The surface we looked at was a mostly helical face of a DUF3562 domain-containing protein from Mycobacteriales. A loop and the helix after it presented phenylalanine, leucine and isoleucine side chains, forming a greasy patch with a charged rim. Over it lay a minibinder of 94 residues.

Here is the target: MAEQTVLAEVERRLIQEFPGVTLADVDAAVRKAHARFDASPIRDFVPLFVEKHARSHLAQHHMATSA

And the starting binder: SKEVRKVFEEALKEIKKKKISEKDIEKFFESLEEIMNKSKYKDLYKKRFELQKKILEAAAKGDFEKFEKLVKGIDPKRLRDMLLQLIPEIKESQ

Structure prediction before any mutation:
């Protein structure tokens, strides 16, 4: 499983979930979250952790569309 | 083994230091399951997900006998790296 391919899927989902947020802001949130794991030797769940952190960031700092 | 016991004790120490409850572990893995279920890669995650949750729960309970049984066949260095990644992530989700 190519980590970058899975991260692209994460970004697409977050763009859809936060339509009031710019693509640049979503990309920045994903890259910031991903950078947390640059030195991590265990990669299996990194995309799940990235999505969790990026979603939390976007929800706290940007408007989210209800339901 | 001595290596597995060291990993167990390190994990338990970190869990106590960060004040992570069994409920916190459950909530964290529930949140990951929600994310996993939206991914077309969910089948790749599922078995390791359940095993990692059980390993962390055994460490949090201080149950070395169960912990050792669950991690049979896992390299102790990989096990340590896995737990040291997971424990801070659980703390972050509090």
């Amino acid at each position: 499983m190519a980590e970058q391919t899975v991260l692209a899927e994460v970004e697409r989902r977050l763009i859809q979930e936060f339509p009031g947020v710019t693509l640049a802001d979503v990309d920045a949130a994903v890259r910031k979250a991903h950078a947390r794991f640059d030195a991590s030797p265990i990669r299996d769940f990194v995309p799940l952790f990235v999505e969790k952190h990026a979603r939390s960031h976007l929800a706290q700092h940007h408007m989210a569309t209800s339901a | 083994s001595k290596e597995v016991r060291k990993v167990f004790e390190e994990a338990l120490k970190e869990i106590k230091k960060k004040k992570i409850s069994e409920k916190d572990i459950e909530k964290f893995f529930e949140s990951l399951e929600e994310i996993m279920n939206k991914s077309k890669y969910k089948d790749l995650y599922k078995k390791r997900f359940e095993l990692q949750k059980k390993i962390l729960e055994a460490a949090a309970k201080g149950d070395f006998e169960k912990f050792e049984k669950l991690v049979k066949g896992i390299d102790p260095k990989r096990l340590r790296d896995m737990l040291l990644q997971l424990i801070p992530e659980i703390k972050e989700s509090q």

All the structures and outcomes here came from a predictive model, not from measurement, and real binding may differ. Each trial was compared with the parent, meaning the best design so far, and only a higher-ranking variant replaced it.

## Trial 1: S39Y

We began in a binder loop, where Ser39 only grazed the target's Glu9 and Arg13. S39Y ranked lower. The tyrosine reached target Val6, Arg13, Pro47 and Leu48, and hydrogen-bonded to Glu51 and the Pro47 backbone. But binder Tyr41 lost its contact with Val6, so the ring may have made room for itself at a neighbor's expense.

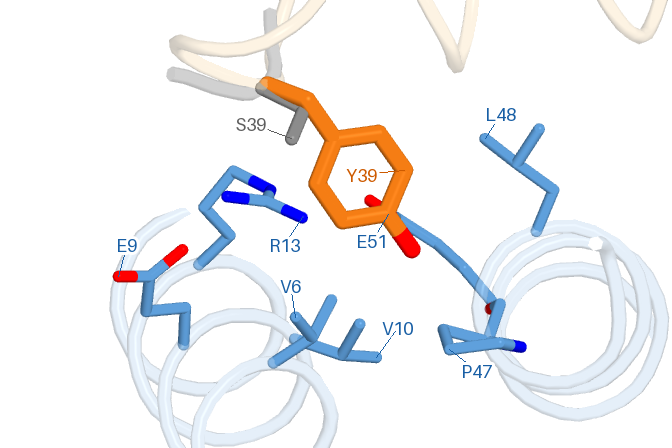
S39Y, with the old side chain gray, the new one orange, and target residues including Val6, Arg13 and Glu51 blue. Throughout, dashed lines are the polar contacts of just the one model drawn; the text counts only contacts that most of the models share.

## Trial 2: I35V

I35V trimmed an isoleucine in the binder's second helix that rested against target Leu48, Glu51 and Lys52. The modelled interface deteriorated. Valine kept Leu48 and Glu51, but both it and binder Phe28 lost Lys52, suggesting that isoleucine's extra carbon helped this region fit together.

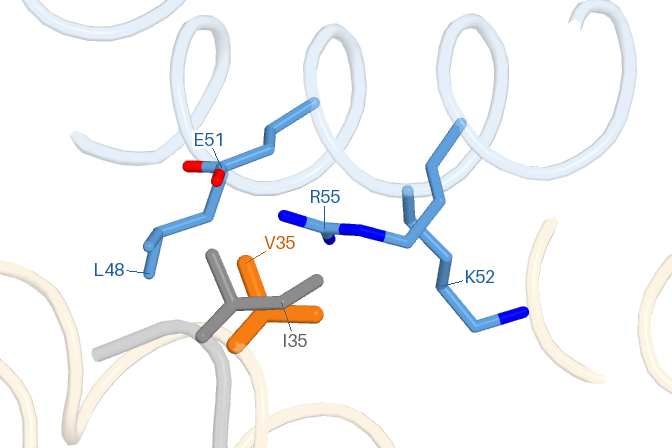
I35V beside target Leu48, Glu51, Lys52 and Arg55.

## Trial 3: F28M and E92D

F28M replaced a binder ring lying against target Phe49 and Lys52, while E92D shortened a glutamate paired with target Arg36. Together they came out behind in the prediction. Aspartate preserved the salt bridge, whereas methionine only brushed Phe49. Lost aromatic packing was a plausible cause, though neither substitution was tried alone.

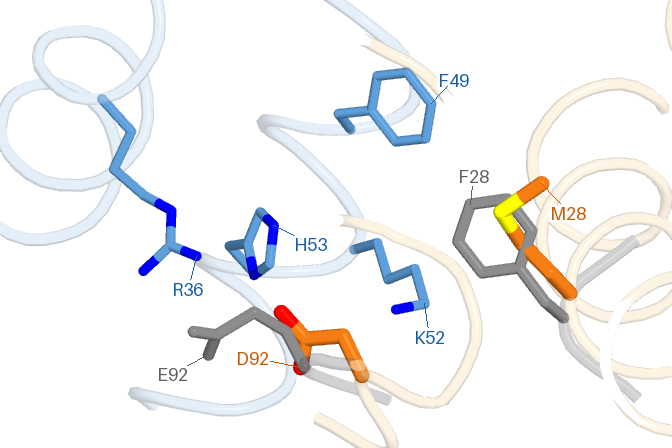
F28M and E92D with target Arg36, Phe49, Lys52 and His53.

## Trial 4: D75S

Next came D75S, at a binder loop position with no lasting target contact. It ranked higher and was carried forward. Serine made no lasting contact either, so the contacts did not explain the gain.

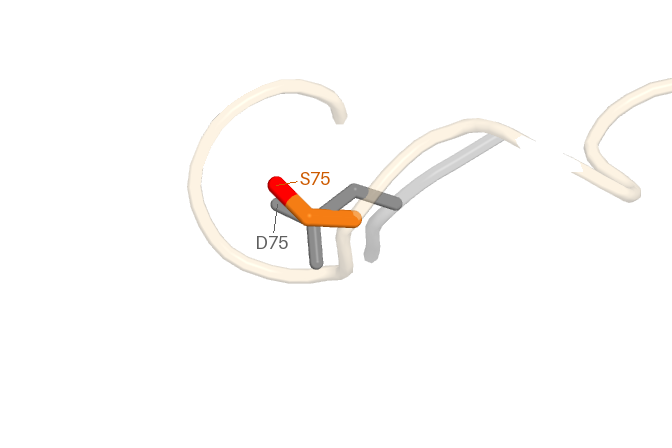
D75S, with no target residue near enough to draw.

## Trial 5: Y41G and L44V

Binder Tyr41 leaned on target Met1 and Val6, and binder Leu44 also met Met1. With Y41G and L44V, the design ranked far lower, and the model could not place it reliably. Shrinking both side chains may have removed support for the start of the target chain, and glycine may have loosened the binder's loop.

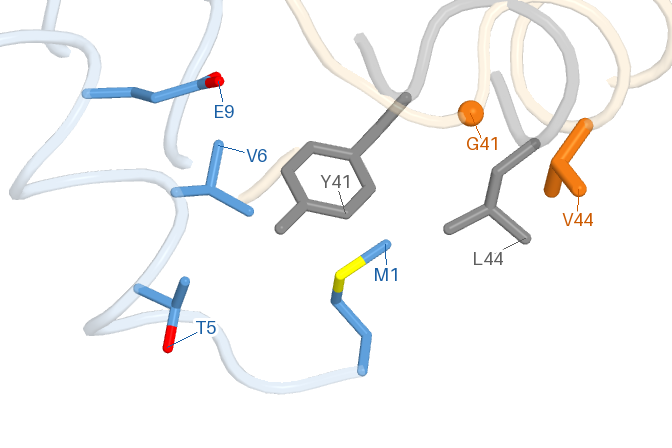
Y41G and L44V laid onto the parent's pose, near target Met1, Thr5, Val6 and Glu9.

## Trial 6: K18L

K18L changed a lysine in the binder's first helix that had no steady partner on the target. It was computed to be strongly unfavorable, leaving the complex uncertain. The contacts offered no reason, although swapping a charge for a greasy group might have affected the binder's own fold.

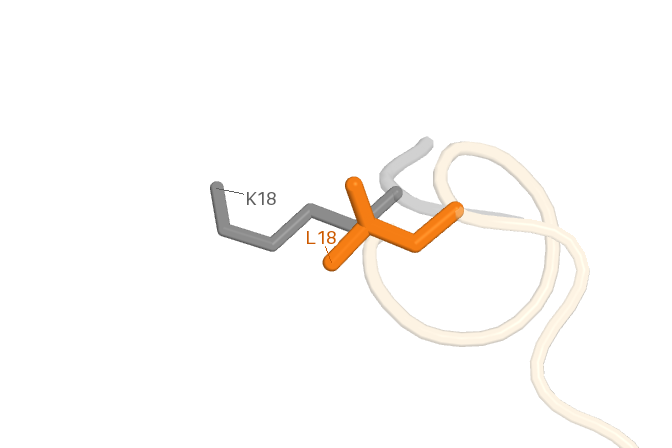
K18L laid onto the parent's pose, with no target residue in drawing range.

## Trial 7: I35Y and D81V

I35Y put a ring where binder Ile35 met target Leu48, Glu51 and Lys52, and D81V replaced an aspartate lying against target Pro41 and Ile42. The pair fell far behind in the prediction, with no dependable placement. Tyrosine may have been too bulky, or valine a poor fit for the binder's fifth helix.

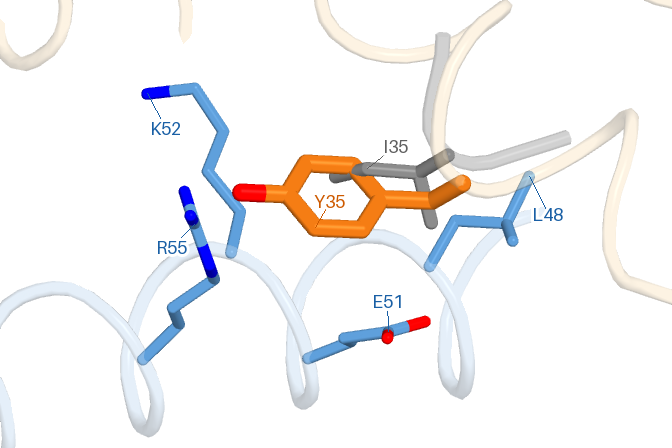
I35Y among target Leu48, Glu51, Lys52 and Arg55.

## Trial 8: I35K

What about lysine at that same position, beside target Leu48, Glu51 and Lys52? I35K ranked far lower, and no trustworthy arrangement emerged. Taken with valine and tyrosine, this suggested a site that preferred a hydrophobic side chain of about isoleucine's size.

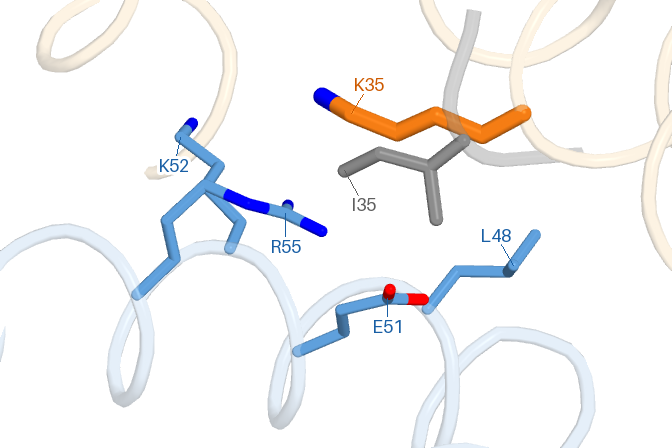
I35K facing target Leu48, Glu51, Lys52 and Arg55.

## Trial 9: R48K and E89D

Binder Arg48 formed a salt bridge with target Asp44 and touched Phe45. Binder Glu89 paired with target Arg36, hydrogen-bonded to His53 and lay across Phe37 and Phe49. R48K and E89D conserved both charges, and the modelled interface deteriorated. Lysine retained arginine's contacts, while aspartate kept its polar partners but lost both rings, so the shorter acid was the likelier cause.

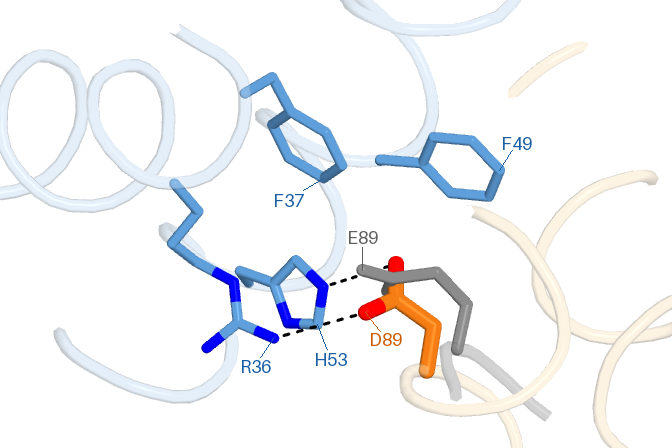
E89D with target Arg36, Phe37, Phe49 and His53.

## Trial 10: R48K and E92A

R48K appeared again, beside target Asp44 and Phe45, now with E92A, which removed a salt bridge to target Arg36. This combination came out ahead in the prediction and became the parent. Lys48 held the same partners, and Ala92 had none. Elsewhere, binder Lys38 met target Arg13, while binder Ser39 and the Lys40 backbone gained hydrogen bonds to target Glu9. The binder may have settled differently, though neither substitution could be credited alone.

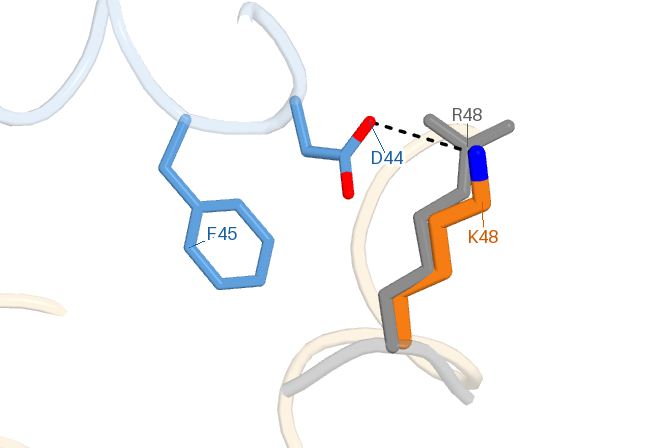
R48K next to target Asp44 and Phe45.

## Trial 11: P88D

P88D replaced a proline in the binder's fifth helix that made no regular target contact. It was computed to be favorable and was kept. Aspartate only skimmed target Arg36, but binder Ser93 gained a hydrogen bond to target Lys52. Proline cannot donate a backbone hydrogen bond, so removing it perhaps let the helix end sit better.

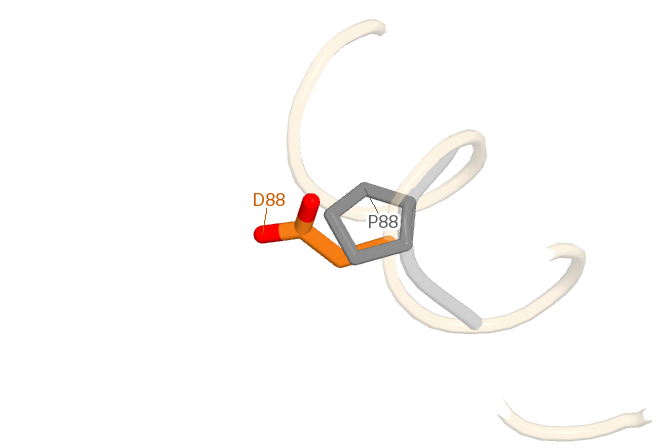
P88D, with no target residue close enough to show.

## Trial 12: S39E and R78Y

Binder Ser39 now hydrogen-bonded to target Glu9, and binder Arg78 touched target Ile42 and paired with Asp44. S39E with R78Y ranked far lower, and the binder's position became unreliable. Either could have been responsible: glutamate would face another acid, and tyrosine could not preserve the salt bridge.

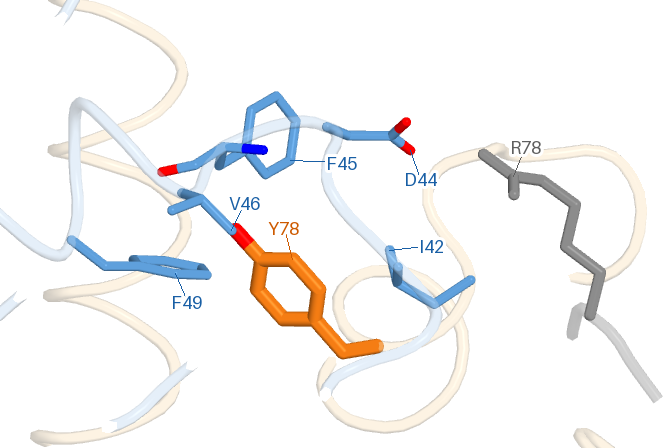
R78Y laid onto the parent's pose, near target Ile42, Asp44 and Phe45.

## Trial 13: K38H and D81E

K38H changed a binder lysine in glancing contact with target Glu9 and Arg13, and D81E lengthened the aspartate against target Pro41 and Ile42. The prediction put this variant behind. His38 made a backbone hydrogen bond with Arg13 and Glu81 kept its neighbors, but binder Ser93 lost its bond to target Lys52. That distant loss may have mattered, whichever substitution caused it.

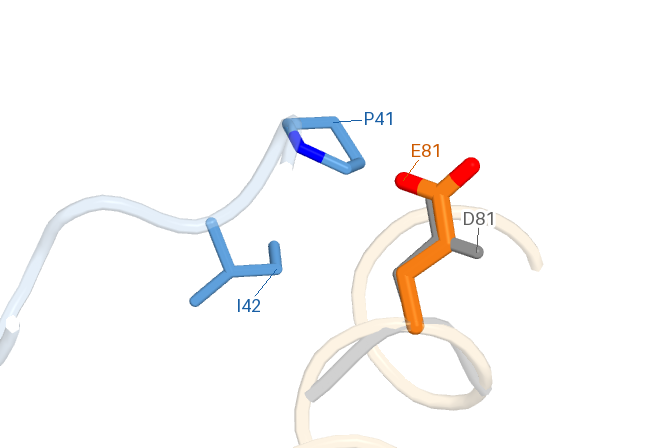
D81E against target Pro41 and Ile42.

## Trial 14: S39R

S39R exchanged the binder serine bonded to target Glu9 for a long, positive side chain. The modelled interface deteriorated sharply. Arginine went to target Leu48 and formed a salt bridge with Glu51, while binder Lys40 and Tyr41 lost their hold on Glu9. As with tyrosine, a large residue here seemed to gain contacts by unsettling the loop.

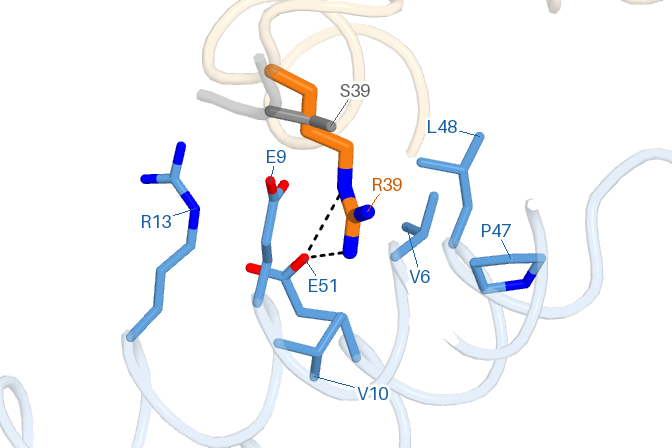
S39R amid target Glu9, Arg13, Leu48 and Glu51.

## Trial 15: E89L

E89L placed a hydrophobic residue where binder Glu89 engaged target Arg36, Phe37, Phe49 and His53. It ranked far lower, without a credible docked arrangement. Leucine might suit the rings, but it could supply neither the salt bridge nor the hydrogen bond, which probably mattered too.

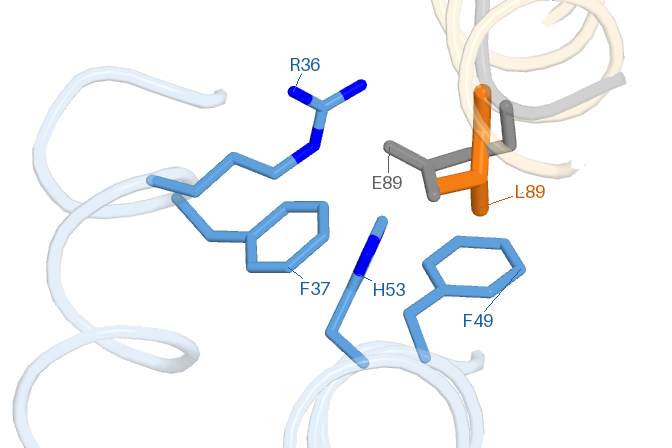
E89L laid onto the parent's pose, with target Arg36, Phe37, Phe49 and His53.

## Trial 16: L86W

Binder Leu86 only just reached target Phe49, and L86W enlarged it. The substitution was computed to be highly unfavorable. Tryptophan did contact target Phe45 and Phe49, but binder Lys48 lost its packing against target Asp44, and binder Gln52 and Ser93 lost their hydrogen bonds. The ring may have acted as a wedge.

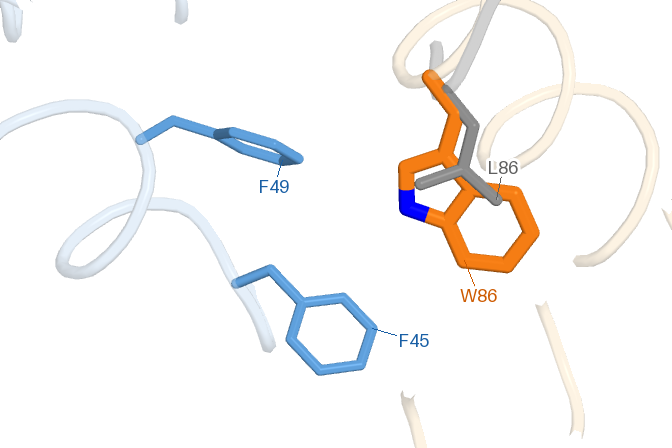
L86W beside target Phe45 and Phe49.

## Trial 17: S39Y and E89Y

S39Y and E89Y put tyrosines where the binder met target Glu9 and the cluster of Arg36, Phe37, Phe49 and His53. This variant came out far behind in the prediction and could not be positioned with confidence. Both sites had already tolerated change poorly, so both may have contributed.

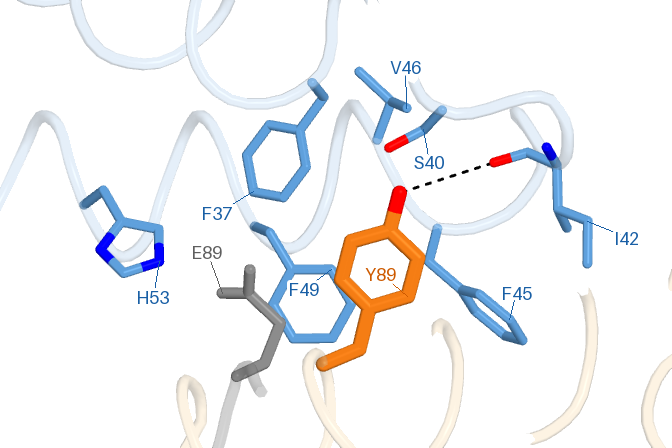
E89Y near target Phe37, Ile42, Phe49 and His53.

## Trial 18: Y41F and F67L

Y41F removed the hydroxyl from a binder ring touching target Met1, Val6 and Glu9. F67L altered a residue in the binder's fourth helix with no persistent target contact. The design ranked far lower, its placement unresolved. The hydroxyl may have mattered, or Phe67 may have supported the fold, and this trial could not separate them.

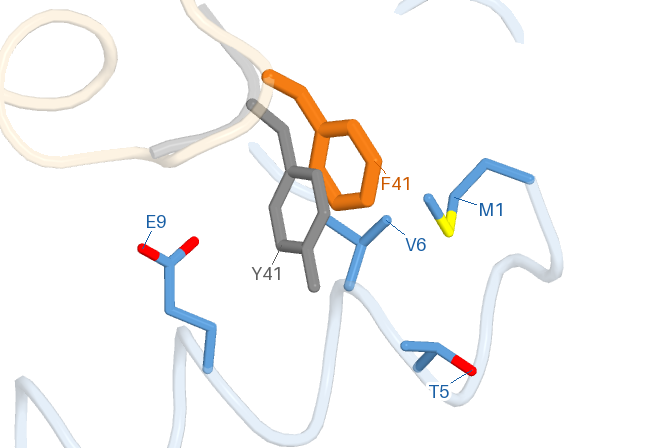
Y41F laid onto the parent's pose, near target Met1, Thr5, Val6 and Glu9.

## The resulting design

The best design was the parent from trial 11, carrying R48K, D75S, P88D and E92A. In the prediction, it ranked far above the start.

Here is its sequence: SKEVRKVFEEALKEIKKKKISEKDIEKFFESLEEIMNKSKYKDLYKKKFELQKKILEAAAKGDFEKFEKLVKGISPKRLRDMLLQLIDEIKASQ

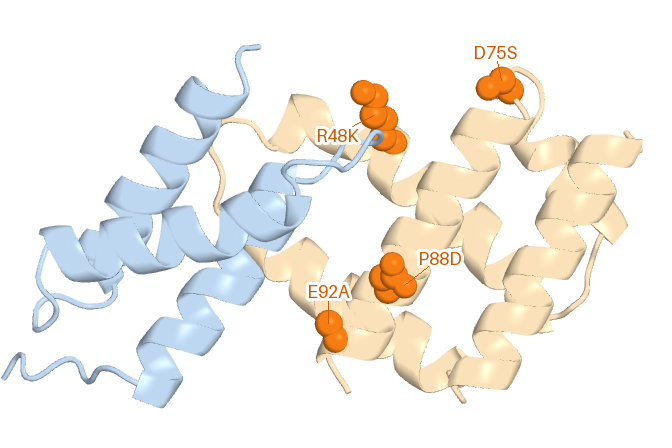
The final complex, target pale blue and binder pale orange, with side chains that differ from the start as orange spheres.

So what did this target want? The predictions favored a close hydrophobic cover, with binder Phe28, Leu32, Ile35, Met36, Tyr45 and Phe49 over target Phe45, Leu48 and Phe49, and binder Arg78, Asp81, Met82 and Gln85 around target Ile42. Many of these were never varied, but at position 35 isoleucine outranked both a smaller and a charged residue.

Around the rim, the favored design set positive side chains at binder positions 48 and 78 against target Asp44, with a small serine at 39 and a tyrosine at 41 beside target Glu9. At 89 the predictions preferred glutamate, long enough to cover the target's rings and polar enough to engage Arg36 and His53. At 88 they preferred aspartate to proline, and the salt bridge from 92 appeared dispensable.

They disfavored extra bulk at binder positions 39 and 86, where new contacts came with losses elsewhere, and they disfavored leucine at 18, even though that position lay outside the interface.